# Fitting a helical minibinder to the loops of a Uma2 family endonuclease

How does a small helical protein grip a surface made mostly of loops? This site on a Uma2 family endonuclease from Streptosporangiaceae mixes prolines, tryptophans and leucines with charged side chains and polar backbone. A binder has to cover the greasy parts without stranding polar groups away from water.

The target sequence: MDELPEWLYPGPPGGWTADMLDRLPQDVPRGVELIDGALVWMPSQTGSHMLTVRLLEQALSVPGEFAVARGMTVTLDHRQRPRPDLLVVRRPALTLTSGTFMPEDVHLVTEVASEASIDRDRTTKPAKYAQAGIEHFWRVEEAGDRLVVYTFELEPAVKAYVPTGIHRKRLETFIGFEVDIDLDLARVIG

The starting 66-residue binder: SDEEFFELVIIIFAILQYIQAKFKASGDHGTSEDEFMKEAEKILKKYGVDPEKFFEFIDDYEKKSQ

This is the structural model for those sequences.
């Protein structure tokens, strides 16, 4: 494993900030997350990852005060701008010019784990979402040819997530509204 | 201006880190520092940035931030 030259890491002098990313020209590559002042480039995604995100997006029915978004960032602070796979946000925050969401506008963050991202999805990113006050978090994993959804809810006193369920065939839960999703990935393919 | 130069520095860093990330994603963990610096020189030249000024700026900024 090669080390980066010292002057290149973690980024420009002082590290990366969200404002720096906003100033980049559109033709500069920017499919990244910002974590602790460092850029994390998104790994190549498999077909199963893409289909899982599609299944959840299509099946997730939300009340009118909310909207479902995918592939958009949340700016948690000036050194943290993760890009969750799927989001439920307050509807006024999603406009034609939206570039990023603020945590107070985010109701749910969902991460669809891959081998490349599993450790971050289990530890680093959930802690940052919880510290930012995002009330609901889901982690979606493959178990063979099936999906498993781990659901979490914020404990505000300590700003940490508490597990609320493990869902294998059907995701039935309450996050301020009822959620009932058939987790059969074959229906999306088929 | 100093603001314009800093903006170029940001752009160059984004591109160089992207190049490094692509090398890592391809499984090329043997990329030499010489090969990387060759790519860095190309990027600096493309944006009309004097390498000596670029690295001097980085060094000065790091000392100031310490």
């Amino acid at each position: 494993m090669d080390e980066l030259p010292e002057w290149l890491y973690p980024g420009p002098p002082g590290g990366w900030t969200a404002d720096m990313l906003d100033r980049l020209p559109q033709d500069v590559p920017r499919g990244v997350e910002l974590i602790d002042g460092a850029l994390v480039w998104m790994p190549s995604q498999t077909g199963s990852h893409m289909l899982t995100v599609r299944l959840l997006e299509q099946a997730l029915s939300v009340p009118g005060e909310f909207a479902v978004a995918r592939g958009m960032t949340v700016t948690l602070d000036h050194r943290q701008r993760p890009r969750p796979d799927l989001l439920v946000v307050r509807r006024p925050a999603l406009t034609l010019t939206s570039g990023t969401f603020m945590p107070e506008d985010v109701h749910l963050v969902t991460e669809v784990a891959s081998e490349a991202s599993i450790d971050r999805d289990r530890t680093t990113k959930p802690a940052k979402y919880a510290q930012a006050g995002i009330e609901h978090f889901w982690r979606v994993e493959e178990a063979g040819d099936r999906l498993v959804v781990y659901t979490f809810e914020l404990e505000p006193a300590v700003k940490a997530y508490v597990p609320t369920g493990i869902h294998r065939k059907r995701l039935e839960t309450f996050i301020g509204f009822e959620v009932d999703i058939d987790l059969d990935l074959a229906r999306v393919i088929g | 201006s100093d603001e314009e130069f800093f903006e170029l520095v940001i752009i160059i860093f984004a591109i160089l880190q992207y190049i490094q990330a692509k090398f890592k994603a391809s499984g090329d963990h043997g990329t030499s520092e010489d090969e990387f610096m060759k790519e860095a020189e190309k990027i600096l030249k493309k944006y009309g940035v004097d390498p000596e000024k670029f690295f001097e700026f980085i060094d000065d900024y790091e000392k100031k931030s310490q």

All structures and outcomes here are computed, and none has been confirmed by experiment. Each mutant is built on and compared with the reference, the best design up to that point.

## 1. I11L + H29K

Scored against the target, I11L + H29K shows a large loss in predicted affinity. In the reference, the binder's I11 rests on target P25, while its loop residue H29 grazes target M1 and D2. The mutant has no reliable pose to explain the loss, and both substitutions are dropped.

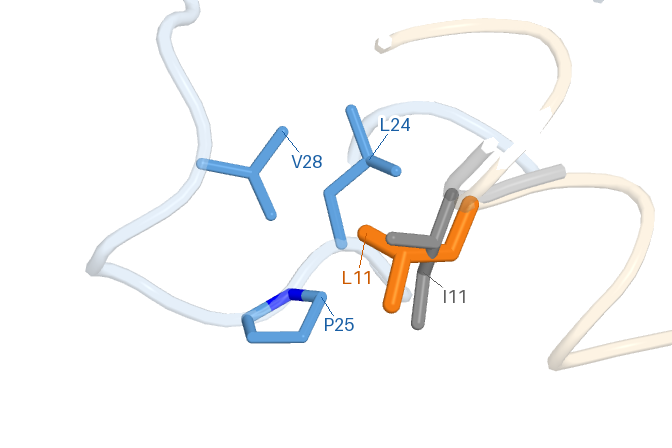
I11L laid onto the earlier design's pose near target L24, P25 and V28, with the old side chain gray, the new one orange and target residues blue. The close-ups each come from a single predicted structure, whose polar contacts are dashed; a bond that most other predictions lack is treated as absent in the text.

## 2. I11T + A21Q

One would expect I11T + A21Q to bind more tightly than the reference. The smaller T11 keeps the contact with target P25. Like alanine, Q21 touches target W41, but its amide also hydrogen-bonds to the backbone of target L39 and W41. Those bonds plausibly help, though neither substitution is tested alone. Both carry forward.

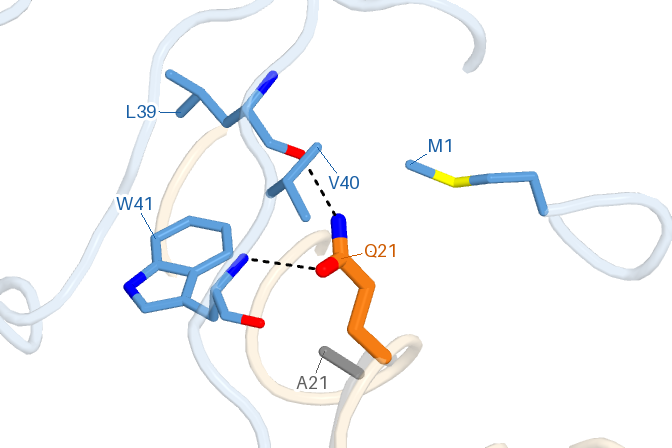
A21Q beside target L39, V40 and W41.

## 3. F13W + F55L

In predicted binding, F13W + F55L is improved. On the binder's first helix, F13 lies against target L8, G11 and W16. Tryptophan extends this to target W7 and P12, and its ring NH offers something phenylalanine lacks: a hydrogen bond donor for the target's L8 backbone. Meanwhile, position 55 leaves target W7 and only brushes residues nearby. The pair is kept.

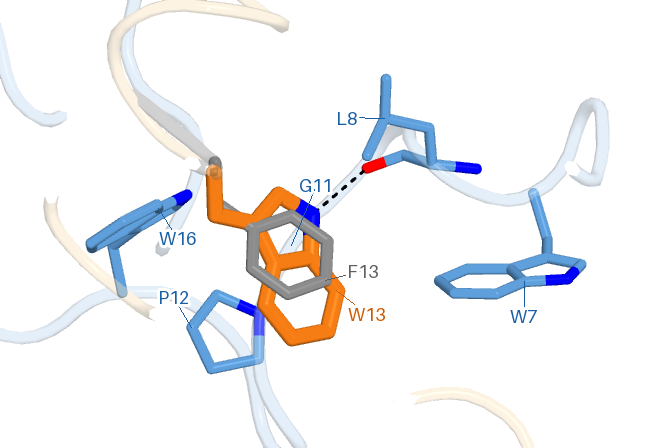
F13W among target W7, L8, G11, P12 and W16.

## 4. E33N

Against the reference, the modelled binding of E33N is judged better. E33, on the second helix, has no lasting target contact, whereas asparagine settles against target P5. The binder's W13 also gains a bond to the target's W7 backbone. Removing a negative charge near the target's acidic D2 and E3 may ease the approach. N33 joins the reference.

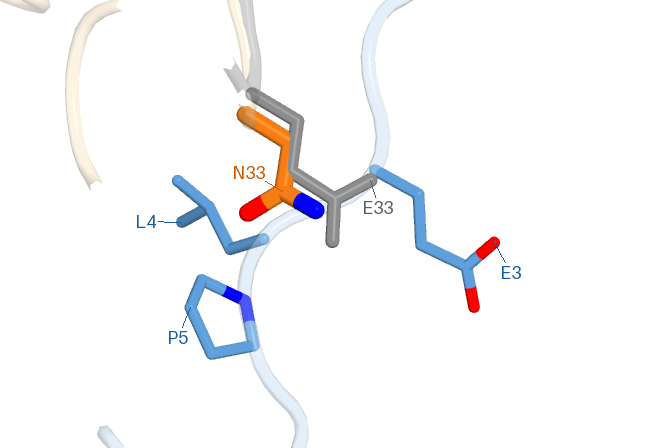
E33N near target E3, L4 and P5.

## 5. Q17S + E62W

Q17S + E62W is predicted to bind worse. The binder's Q17 hydrogen-bonds to the target's L8 backbone and W16, and leans on L8, Y9 and W16. Serine exchanges all this for a bond to target W41. W62, on the third helix, covers target W7, P12 and P13, yet the pair loses overall and is discarded.

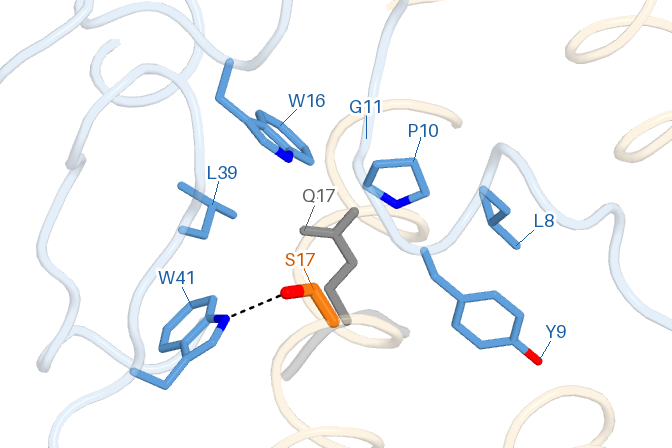
Q17S with target L8, Y9, W16 and W41.

## 6. Q17T + Y18L

Should Q17T + Y18L be made, predicted recognition deteriorates sharply. This pair removes both the binder's Q17 amide and its Y18 ring, which lies against target P29 and W41. No dependable pose emerges, so the blame cannot be divided. The reference stands.

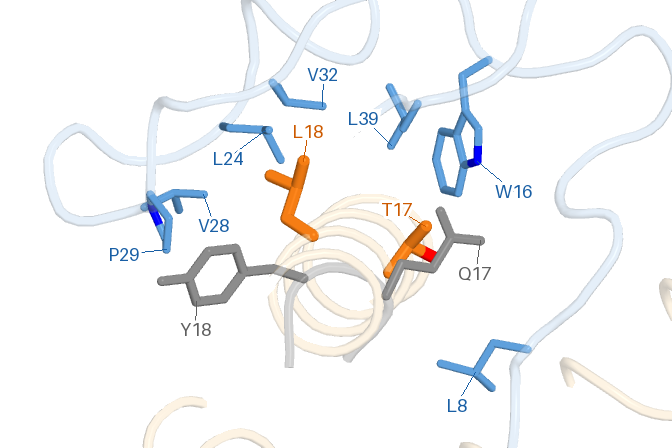
Q17T and Y18L near target L8, W16, V28 and P29.

## 7. I58V

I58V comes out with a loss in computed affinity. Both side chains touch target W7, but valine is a carbon shorter, and the binder's W13 and L16 lose their contacts with that residue. A snug enclosure for the target's tryptophan seems to matter, and I58 stays.

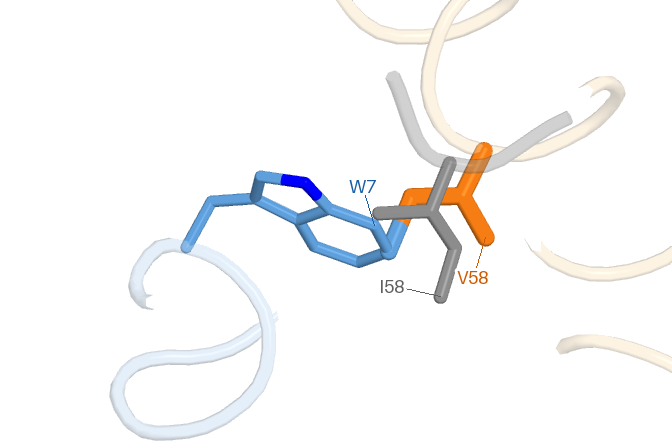
I58V beside target W7.

## 8. D59E + E62W

One would expect D59E + E62W to bind about as tightly as the reference. Neither acid at binder position 59 holds a target contact. W62 spreads over target W7, P10, P12 and P13, where glutamate hardly reaches. The added contact brings no net gain, and the pair is not adopted.

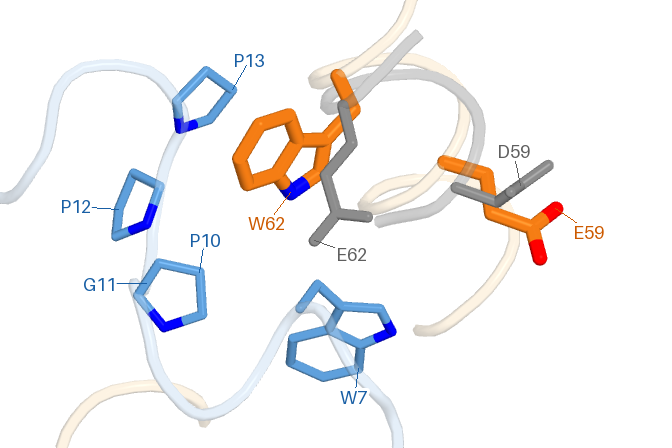
D59E and E62W, with target W7, P10, P12 and P13.

## 9. E7Q + S32K

Modelled binding is impaired in E7Q + S32K. The binder's Q7 sits closer to target R23 but lacks glutamate's complementary charge. In a binder loop, S32 touches target D2, while lysine forms no stable contact despite its favorable charge. Either change could be responsible, and neither is kept.

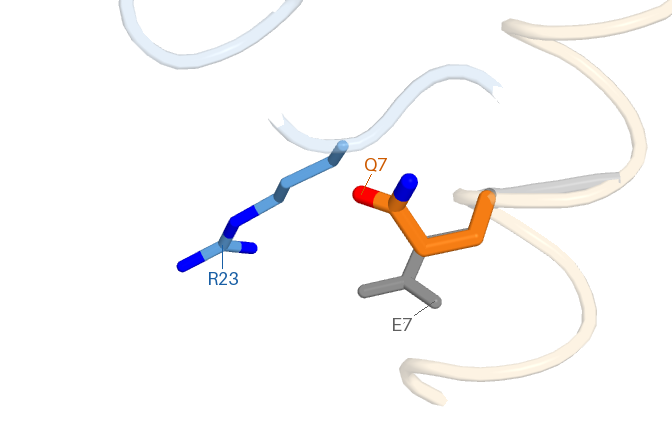
E7Q beside target R23.

## 10. I15R + L16V

The predicted binding of I15R + L16V is judged worse. Arginine trades I15's packing against target D27 and V28 for a hydrogen bond to the D27 backbone, and the shorter V16 loses target W7. The pose shifts, and the binder's W13 and Q17 both release the target's L8 backbone. The reference is unchanged.

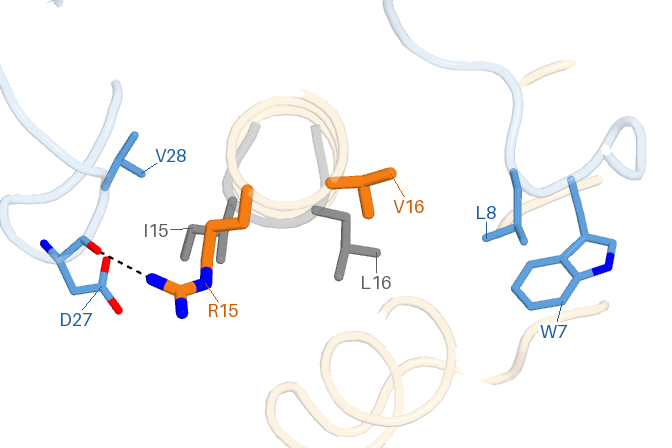
I15R and L16V with target W7, L8, D27 and V28.

## 11. Q17S

Q17S alone binds worse in the prediction. Serine again bonds to target W41 and gives up L8, Y9 and W16, while the binder's A14 and I15 lose target V28. Serine is probably too short to bridge the target's L8 backbone and W16, so glutamine stays.

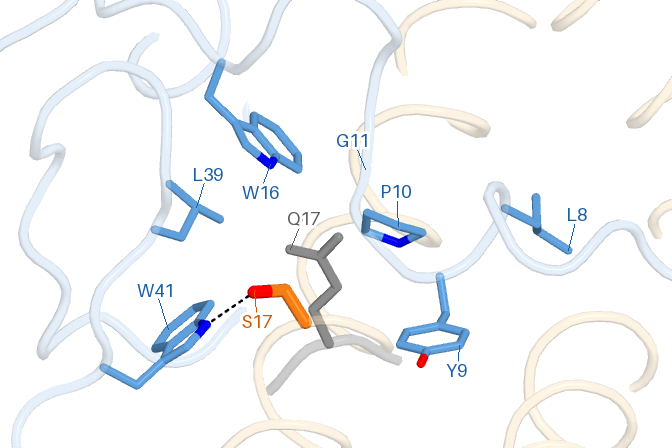
Q17S amid target L8, Y9, W16 and W41.

## 12. Y61F

With Y61F, recognition is expected to deteriorate. On the binder's third helix, tyrosine covers target P12 and P13, whereas phenylalanine keeps only P13. The missing hydroxyl has no identified hydrogen bond to the target, so it may instead extend or position the ring's contact. Y61 remains.

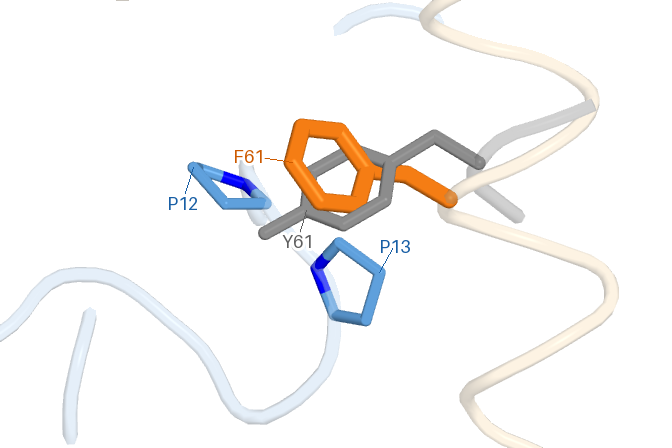
Y61F beside target P12 and P13.

## 13. Y18F + F36N

Y18F + F36N shows a large drop in predicted affinity. The pose shifts, with binder position 18 leaving target P29 and W41 for V158. The small, polar N36 loses phenylalanine's hold on target P5 and L8. Losing that hydrophobic cover could be costly, but the two effects cannot be separated. Both substitutions are dropped.

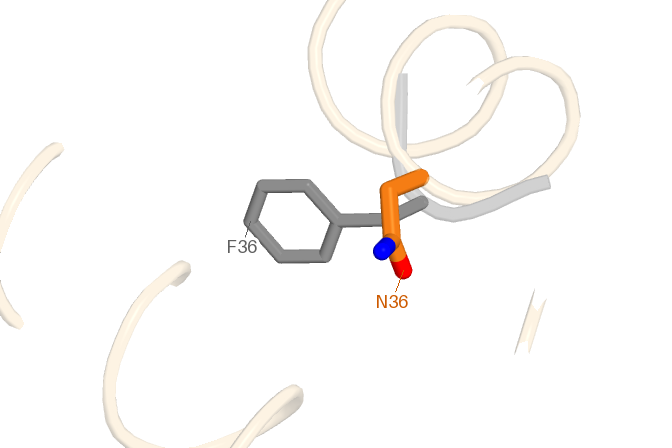
F36N with the old binder laid onto the new pose, and no target residue close enough to draw.

## 14. A14K + Y47P

One would expect A14K + Y47P to bind far more weakly. The binder's A14 fits against target W16 and V28, and its Y47 hydrogen-bonds to target D27. Lysine may crowd a hydrophobic spot and proline may disrupt the second helix, but there is no trustworthy pose to check. Neither carries forward.

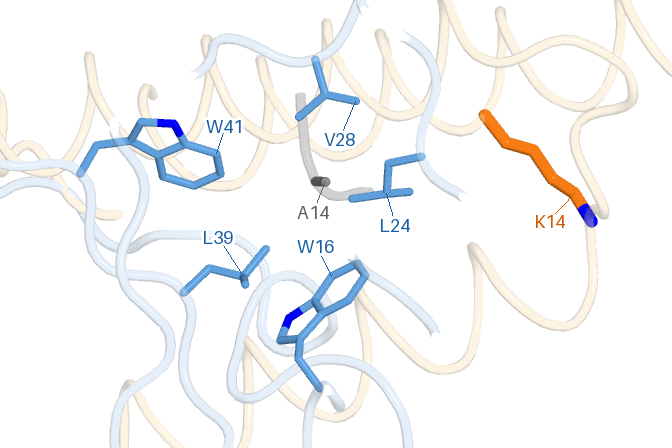
A14K laid onto the earlier design's pose near target W16, L24 and V28.

## 15. K22R + E62W

Computed binding is improved in K22R + E62W. Neither residue at binder position 22 stays in touch with the target. Replacing a glutamate that hardly reaches, W62 meets target P10 and P13 and hydrogen-bonds to the G11 backbone. That bond is absent in mutants 5 and 8 and may explain the difference, though R22 could contribute indirectly. Both enter the reference.

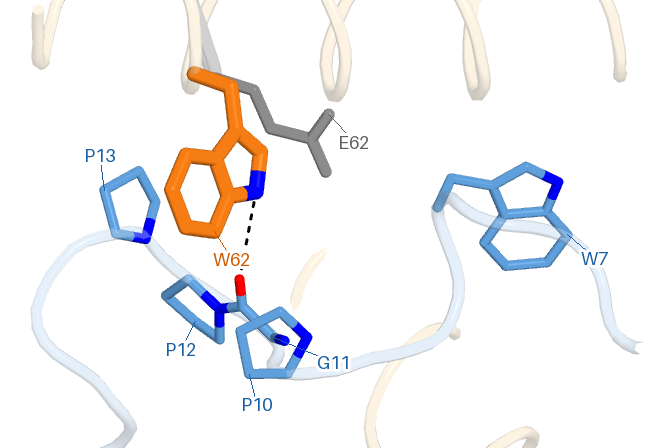
E62W with target P10, G11, P12 and P13.

## 16. E7N + Q17S

Against the new reference, E7N + Q17S is judged worse in modelled binding. The binder's N7 hydrogen-bonds to target R23, which E7 only skims, but S17 again abandons target L8, Y9 and W16 for W41. The result resembles mutant 11, and the pair is discarded.

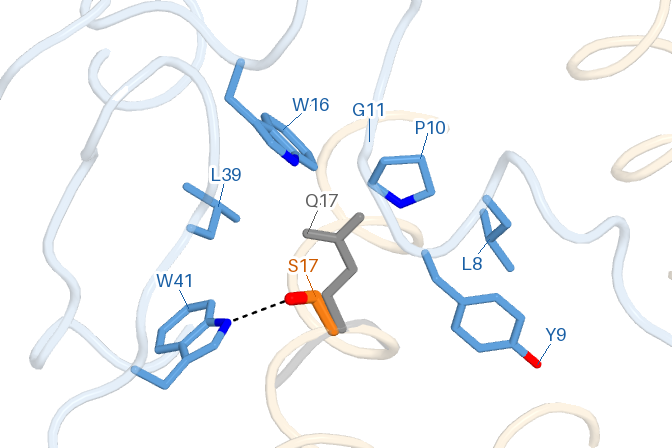
Q17S near target L8, Y9, W16 and W41.

## 17. Q17S

Q17S alone is predicted to bind much worse than this reference. The same exchange for target W41 recurs, and the binder's A14, I15 and L16 lose target V28, D27 and W7, respectively. Glutamine appears to help seat this whole stretch of helix, and it is retained.

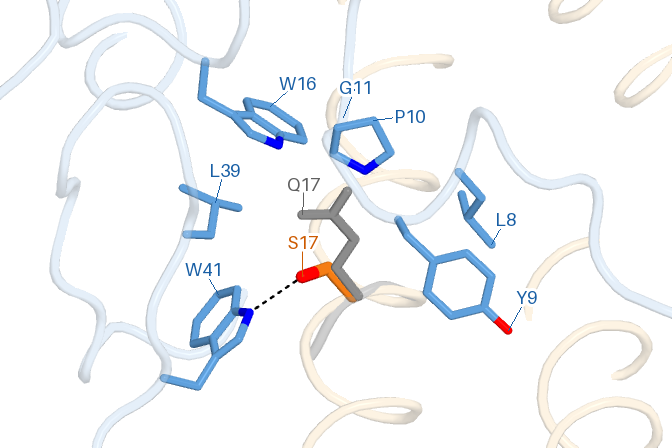
Q17S alongside target L8, Y9, W16 and W41.

## 18. F6Y + Q17S

Should F6Y + Q17S be made, predicted recognition deteriorates. Binder position 6 stays marginal, grazing target M20 instead of R23. S17 once more swaps glutamine's bonds for one to target W41, and the pose shifts. Neither substitution is kept.

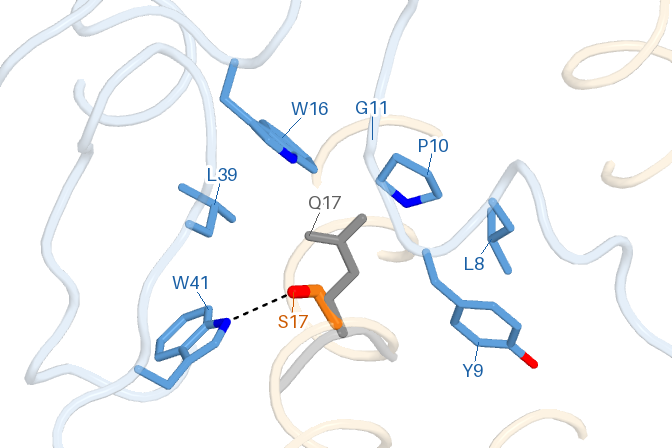
Q17S shown with target L8, Y9, W16 and W41.

## What this target wants

The best design is mutant 15, which carries I11T, F13W, A21Q, K22R, E33N, F55L and E62W. It has a confidently modelled interface and far better predicted binding than the start.

Its sequence: SDEEFFELVITIWAILQYIQQRFKASGDHGTSNDEFMKEAEKILKKYGVDPEKFLEFIDDYWKKSQ

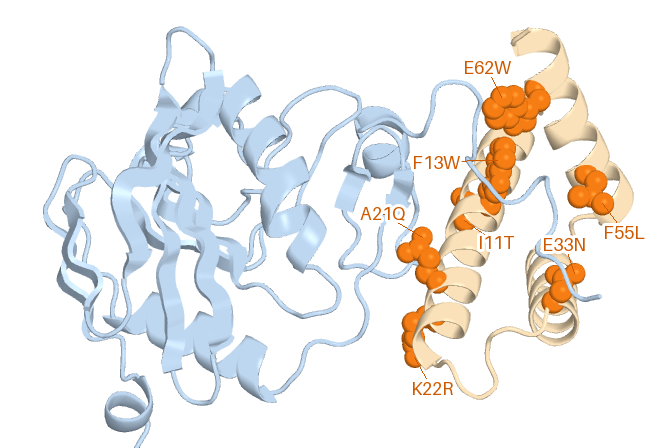
The final complex, with the target pale blue, the binder pale orange and side chains that differ from the start as orange spheres.

The predictions favor side chains that pack against the target's loops while hydrogen-bonding to its backbone. On the binder's first helix, that means tryptophan at 13 for the target's W7 and L8 backbone, and glutamine at 17 to bridge target L8 and W16. Glutamine at 21 adds bonds to the target's L39 and W41 backbone. The evidence is firmest for Q17.

Around this core, the binder's L16, F54, L55 and I58 enclose target W7. Its aromatic Y18, F36, Y61 and W62 cover target prolines, its small A14 fits against target W16 and V28, and its neutral N33 suits the acidic N-terminus.

The predictions disfavor shortening binder positions 17 or 58 and removing the Y61 hydroxyl. More tentatively, since these changes come in pairs, they argue against long charged side chains at 14 or 15, losing the rings at 18 or 36, and proline at 47.